The target was 2-C-methyl-D-erythritol 4-phosphate cytidylyltransferase from Mycobacteriaceae.

Target sequence: MNVTAILPLPADLDPRPEAVFTPVAGMSPLSRILEGLRPCAEVVVVTAWELMPSVRAALPDRAGEIAAGQGFSLKLVAAEPAAGRAQCVAAALAEIDRDAPVLLHDIEWPVVPPNLVDRIRDALTEGASAAWPTLPVTDSVKAVDAAGSVTATVDRAMLRSVQYPRGYAAGTLTTLLAEDTDGTFDDLALTLSAGLRPTLVEGDAEAVTVELPRDSGYLSAVLQSAQNPPGR

Starting nanobody, numbered sequentially along the chain: QLQLVESGGGLVQAGGSLRLSCTASGRTFEMGWFRQGPGKEREFVARIYVGVDSTYYADSVKGRFTISRDNAKNTLYLQMNSLKSEDTAVYYCAALSSTYYYDKSEYDSWGKGTRVTVSS

Folding the sequences together gives this model.
């Protein structure tokens, strides 16, 4: 079953495209994602118009290297100026048949374990309209009221943490986009409010999120500290 | 559909100079020049990434040709100096305005070309 991955890079990718292209432990977040998505038949990087020159300039050597030996297909799609996440996803879906299986990914998730992609693809092949990778919640979770006061302990045995990438039929994702009202495209909330029941697959502890640019700024601050000289 | 119109071609003696122009009808995020000599396949000459002012040249023209762009006029230029008979070709303007296919290296818009003839 051919799967197309969608990686949106919206206009509010702040503070700078450089956080996406700057190596962390030897590879940029973008390069790590493209490497992890190699098992897909195609990867669509879709970005707000004003970011496209930077994305195009950063990719020519790495994307060609990734694609050349593996049957990997990569395309860059320009969305409208100032495009947010919803507009980026919509621009990518305009290039994809409604019945096609897709993976929605996110730039804040630079590690894409290959077995995770396979589990999601298998669920879509078996007919799932949405497939979400999940892990058990290990942190203590408390309910709060509108004033922020703790009201209860939540039973974490009934909770899951949802990861990326997330599988959808392209037509399902298109329907969810039509219901988006604020441009953020919260696909999890939209799926549930549409009354759809996602197939849950086993997640992967190596699929971690990082907050760009905060994680980049934190490292710089530590290195500049006079009381904690870097080894450096 | 993006329209690209080249101009500035002509006959010039070896060692001479020409400047080619290409006007685009709409926005682009990358523009470039290609050429096709007699009996040869079309080959890359130079490109510019719009907005980041990064340029890239084929080895055969480095140091002799300069690509540039006037953003206000939406116009791409190719300054060709120290011309050789090998530079004789039809020169094509190309652009990316929506989609770039990495596995095919295809530009989505092309001009009709302007002929450059370099006489010995």
């Amino acid at each position: 079953m051919n799967v197309t991955a969608i990686l949106p890079l919206p206009a509010d990718l702040d503070p700078r495209p450089e956080a996406v292209f700057t190596p962390v432990a030897g590879m940029s977040p973008l390069s790590r994602i493209l490497e992890g998505l190699r098992p897909c038949a195609e990867v669509v990087v879709v970005t707000a118009w004003e970011l496209m020159p930077s994305v195009r300039a950063a990719l020519p050597d790495r994307a060609g290297e990734i694609a050349a030996g593996q049957g990997f297909s990569l395309k860059l799609v320009a969305a409208e100026p100032a495009a947010g996440r919803a507009q980026c996803v919509a621009a990518a879906l305009a290039e994809i048949d409604r019945d096609a299986p897709v993976l929605l990914h996110d730039i804040e998730w630079p590690v894409v374990p290959p077995n995770l992609v396979d589990r999601i693809r298998d669920a879509l092949t078996e007919g799932a309209s949405a497939a979400w990778p999940t892990l058990p919640v290990t942190d203590s979770v408390k309910a709060v009221d509108a004033a922020g006061s703790v009201t209860a302990t939540v039973d974490r045995a009934m909770l899951r943490s949802v990861q990326y990438p997330r599988g959808y039929a392209a037509g399902t994702l298109t329907t969810l986009l039509a219901e988006d009202t604020d441009g953020t495209f919260d696909d999890l909330a939209l799926t549930l409010s549409a009354g759809l029941r996602p197939t849950l697959v086993e997640g992967d502890a190596e699929a971690v999120t990082v907050e760009l640019p905060r994680d980049s700024g934190y490292l710089s601050a530590v290195l500049q500290s006079a009381q904690n000289p870097p080894g450096r | 559909q993006l329209q690209l119109v080249e101009s500035g071609g002509g006959l010039v003696q070896a060692g001479g100079s020409l400047r080619l122009s290409c006007t685009a009808s709409g926005r682009t995020f990358e523009m470039g020049w290609f050429r096709q000599g007699p009996g040869k396949e079309r080959e890359f000459v130079a490109r510019i990434y719009v907005g980041v002012d990064s340029t890239y040249y084929a080895d055969s023209v480095k140091g002799r040709f300069t690509i540039s762009r006037d953003n206000a006029k939406n116009t791409l230029y190719l300054q060709m100096n120290s011309l050789k008979s090998e530079d004789t070709a039809v020169y094509y303007c190309a652009a990316l305005s929506s989609t770039y296919y990495y596995d095919k290296s295809e530009y989505d818009s092309w001009g009709k070309g302007t002929r450059v003839t370099v006489s010995s």

None of these binders was made or assayed; all structures and binding effects are predictions.

## Trial 1: Y49R and Y100N

Together, Y49R and Y100N were predicted to be deleterious relative to the starting design. Binder Tyr49 had rested against target Arg56 and Ala57, while Tyr100 had hydrogen-bonded to Arg56 and paired its backbone with target Leu76. The variant could not be placed reliably, and neither mutation could be blamed alone.

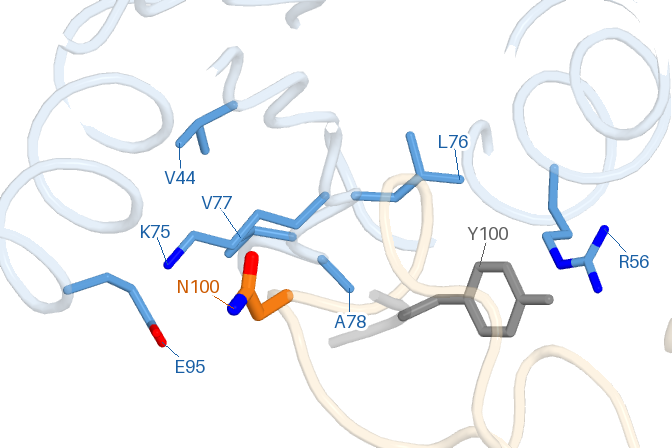
Y100N overlaid on the earlier pose near target Arg56 and Leu76, with the old side chain gray, the new one orange and target residues blue. Each close-up shows one of several predicted models, with close polar atoms joined by dashes; the text goes by what most predictions agree on, which may be fewer bonds.

## Trial 2: R27M

R27M came out behind the starting design in the prediction. Binder Arg27 had lain against target Trp49 and Pro81, and the methionine variant had no dependable pose. Arginine's flat, charged tip may suit the tryptophan ring better than a neutral thioether does.

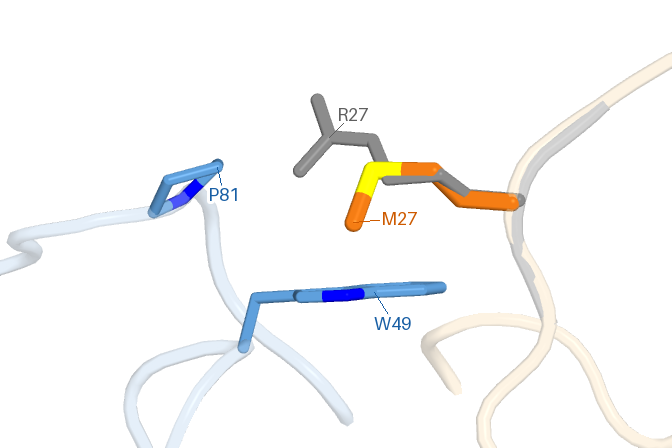
R27M overlaid on the earlier pose beside target Trp49 and Pro81.

## Trial 3: Y101D

Y101D was expected to enhance affinity greatly, and this variant became the working design. Binder Tyr101 had packed against target Lys75, whereas Asp101 only grazed Leu74 and Lys75. Its binder neighbours both gained contact with target Asp61, Tyr100 through a hydrogen bond. A negative charge near the lysine probably helped, and the smaller residue may have let the loop settle differently.

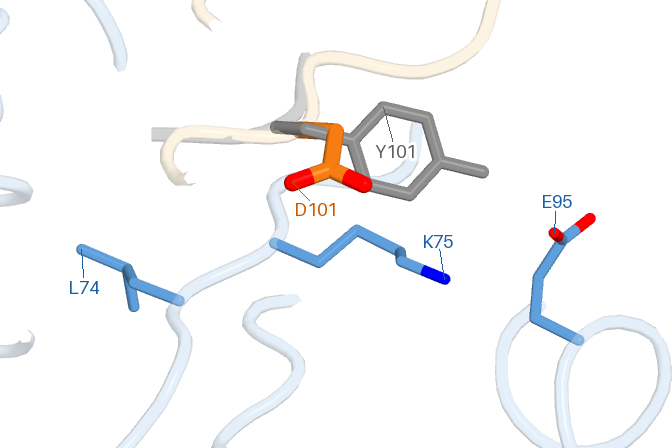
Y101D beside target Leu74 and Lys75.

## Trial 4: Y100D

With Y100D, the nanobody was expected to be a much weaker binder than the working design. Its Tyr100 had leaned on target Arg56, hydrogen-bonded to Asp61 and paired with the Leu76 backbone. No reliable pose emerged for aspartate, which presumably lacked the ring's reach and could be repelled by Asp61.

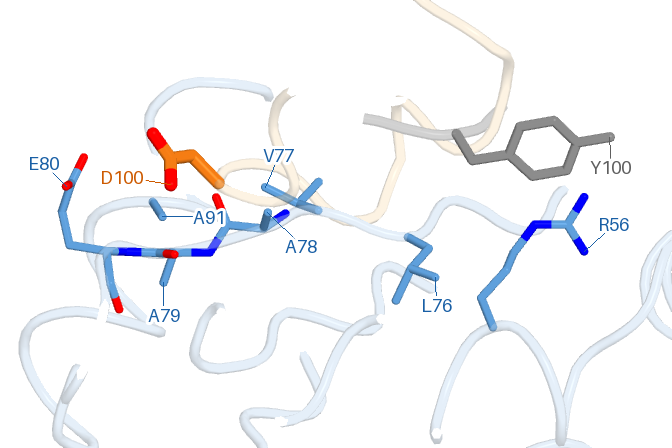
Y100D overlaid on the earlier pose near target Arg56 and Leu76.

## Trial 5: E30W

The modelled interface deteriorated sharply with E30W. Binder Glu30 had formed a salt bridge with target Arg56, and the variant had no convincing placement. Losing the complementary charge, adding a bulky ring, or both could account for this.

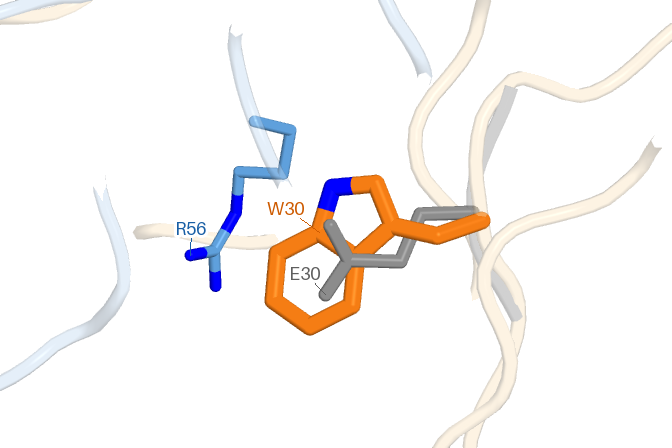
E30W overlaid on the earlier pose beside target Arg56.

## Trial 6: F29K and Y49R

The pair F29K and Y49R was predicted to be strongly deleterious. Binder Phe29 had nestled against target Trp49, Met52 and Pro53, and binder Tyr49 against Arg56 and Ala57. The new pose was uncertain. A charge on that hydrophobic patch and an arginine beside Arg56 were both plausible liabilities, but the trial did not separate them.

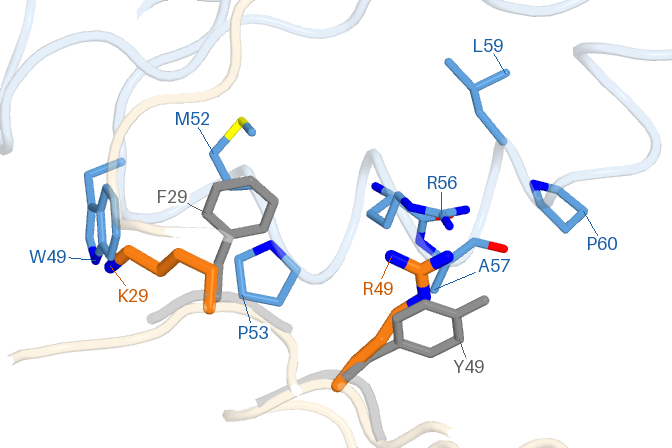
F29K and Y49R overlaid on the earlier pose near target Trp49, Met52, Pro53, Arg56 and Ala57.

## Trial 7: V52I

V52I came out ahead in the prediction and joined the working design. Like the valine before it, binder Ile52 sat against Pro53 on a target helix. With the partner unchanged, the extra carbon may simply have fitted the nonpolar proline ring more snugly.

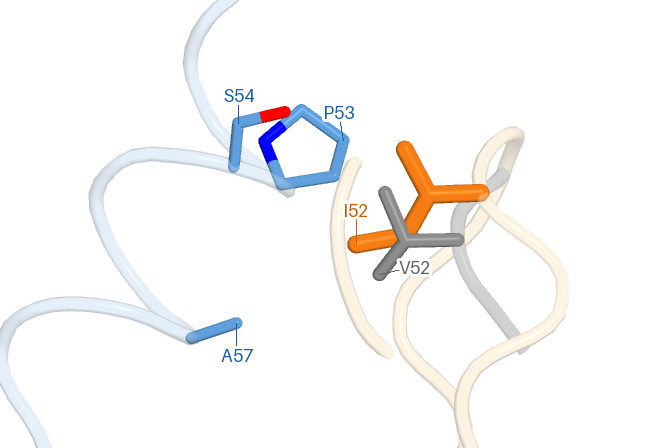
V52I near target Pro53, Ser54 and Ala57.

## Trial 8: S98G

S98G was predicted to be neutral and was not kept. Binder residue 98 held target Ala78 through a hydrogen bond between backbones, which glycine preserved, suggesting that the serine side chain added little. Nearby, binder Asp101 replaced Thr99 against target Lys75.

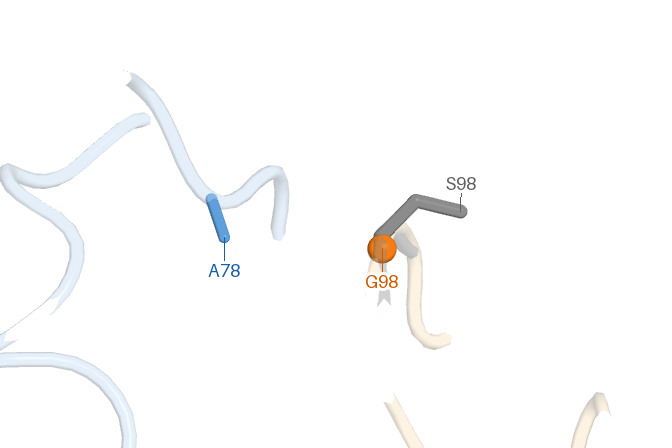
S98G beside target Ala78.

## Trial 9: Y49F

Y49F was expected to reduce affinity. Binder Phe49 touched target Arg56 and Ala57 just as tyrosine had, so the contacts did not explain the cost of removing the hydroxyl.

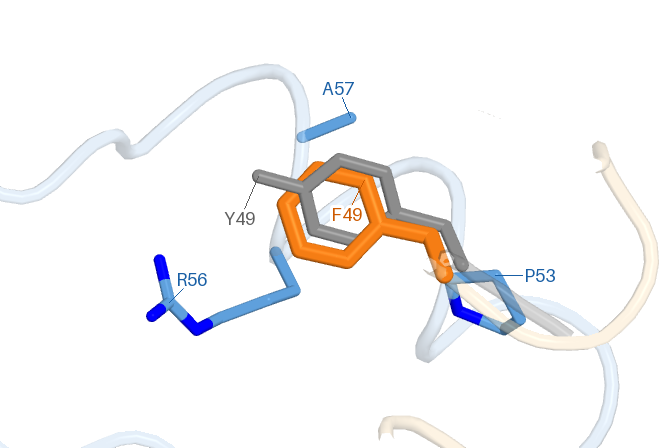
Y49F near target Pro53, Arg56 and Ala57.

## Trial 10: I52Y

I52Y fell behind the working design in the prediction. Binder Tyr52 kept isoleucine's contact with target Pro53, reached Ala57 and hydrogen-bonded to Ser54. However, binder Phe29 lost its packing against target Ala78, as did Tyr102 against target Leu76. The large ring may have gained local contacts by unsettling the fit elsewhere.

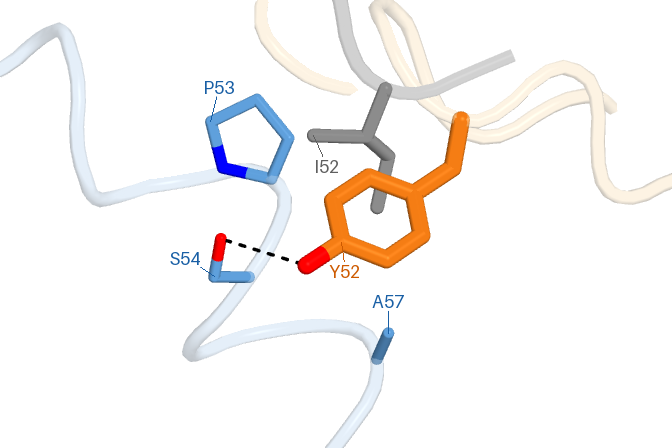
I52Y near target Pro53, Ser54 and Ala57.

## Trial 11: Y49I and Y56F

With Y49I and Y56F, the modelled interface improved, and both mutations entered the working design. Binder Ile49 retained target Arg56 and Ala57 and added Pro53, while binder residue 56 made no consistent target contact before or after. A branched aliphatic side chain may fit this helix well, although neither mutation was tried alone.

Elsewhere, binder Asp101 took over from Thr99 against target Lys75. Binder Phe29 and Tyr102 stopped packing against target Pro53 and Leu76, respectively.

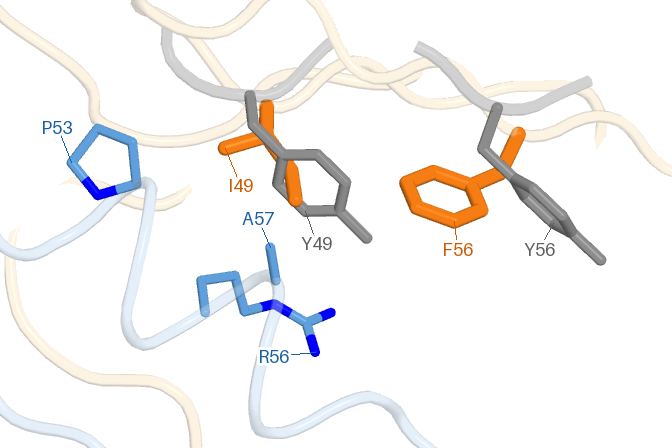
Y49I and Y56F with target Pro53, Arg56 and Ala57.

## Trial 12: I52A and Y102E

Combining I52A with Y102E was expected to give a far weaker binder. Its Ala52 only brushed target Pro53 and Ala57, where isoleucine had packed against the proline. Binder Tyr102 had hydrogen-bonded to target Arg56 and the Leu59 backbone while lying against Leu59, Asp61, Gly64 and Leu74.

Glu102 kept the packing and backbone pairing with Leu74 but otherwise moved to target Ile66 and Arg62, forming a salt bridge with the latter. Binder Tyr100 lost its bond to Asp61 and gained packing against target Leu76, and binder Asp103 gained a hydrogen bond to target Ser73. These new contacts apparently could not compensate, though each mutation's share remained unknown.

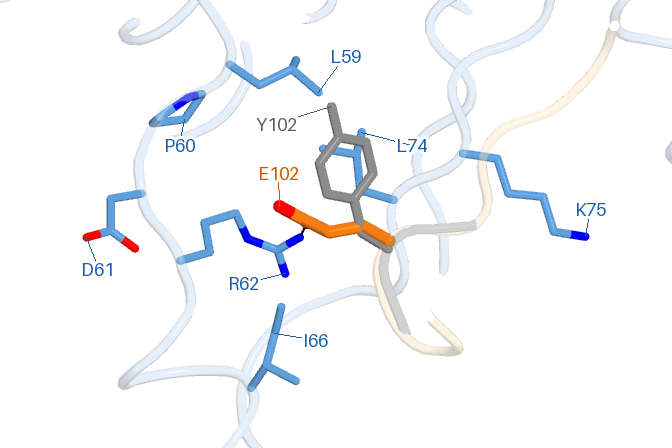
Y102E among target Leu59, Asp61, Arg62, Ile66 and Leu74.

## Trial 13: S97L

S97L was predicted to be deleterious. Binder Ser97 had made only glancing contact with target Trp49 and Ala78, and leucine merely skimmed Trp49. Such faint contacts offered no clear explanation.

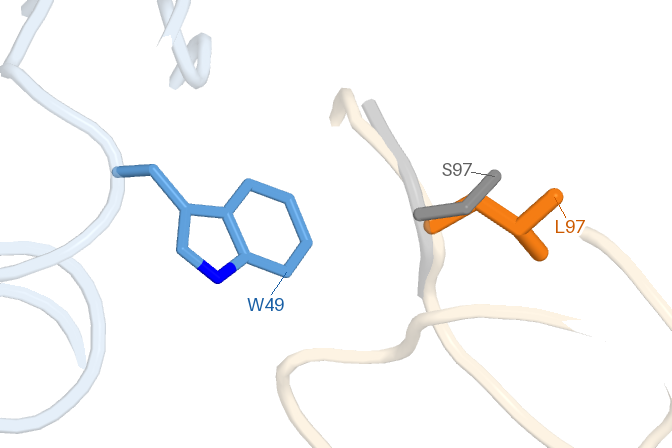
S97L beside target Trp49.

## Trial 14: Y100R

Y100R came out far behind in the prediction. Binder Tyr100 had linked target Arg56, Asp61 and the Leu76 backbone, and the arginine variant could not be positioned with confidence. Since aspartate had also fared badly here, the site probably favored tyrosine's ring and hydroxyl over either charge.

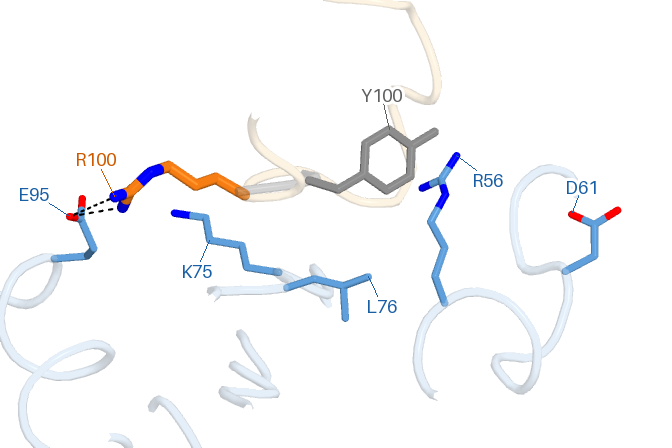
Y100R overlaid on the earlier pose near target Arg56, Asp61 and Leu76.

## Trial 15: F29M

F29M was expected to reduce affinity substantially. Binder Met29 touched the same target residues as phenylalanine, namely Trp49, Met52 and Ala78, so the contacts alone did not account for the drop. A rigid aromatic ring may fill this patch better than a flexible chain.

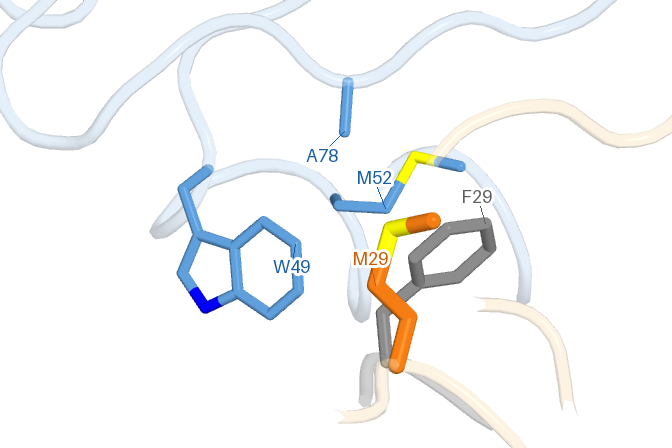
F29M among target Trp49, Met52 and Ala78.

## The final design

The best design was the trial 11 variant, carrying Y49I, V52I, Y56F and Y101D. It was predicted to be a much stronger binder than the start, with a confidently modelled interface.

Final sequence: QLQLVESGGGLVQAGGSLRLSCTASGRTFEMGWFRQGPGKEREFVARIIVGIDSTFYADSVKGRFTISRDNAKNTLYLQMNSLKSEDTAVYYCAALSSTYDYDKSEYDSWGKGTRVTVSS

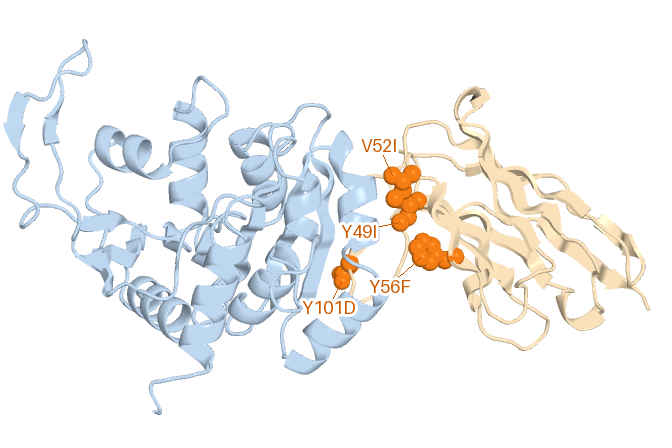
The whole final complex, with the target pale blue, the binder pale orange and side chains that differ from the start as orange spheres.

The predictions favored a binder whose backbone at positions 98, 100 and 102 paired with the target strand at Ala78, Leu76 and Leu74. Along that stretch, they favored tyrosine at 100 and aspartate at 101, near target Lys75, and accepted serine or glycine at 98. Binder Tyr102 also reached target Arg56 and Leu59, although it was never changed alone.

Against the target's helical surface, they favored an aromatic Phe29, an acidic Glu30 opposite target Arg56, and Arg27, which in the final model met target Trp49 and Pro81 and formed a salt bridge with Glu80. A medium-sized hydrophobic residue, isoleucine, suited binder position 52 and probably 49.

The changes to avoid in the binder, according to the predictions, were a charge at 100, loss of the ring at 29, methionine at 27, phenylalanine at 49, and the bulky replacements tryptophan at 30, tyrosine at 52 and leucine at 97. Arginine at 49, alanine at 52 and glutamate at 102 were also suspect, but appeared only in paired mutations.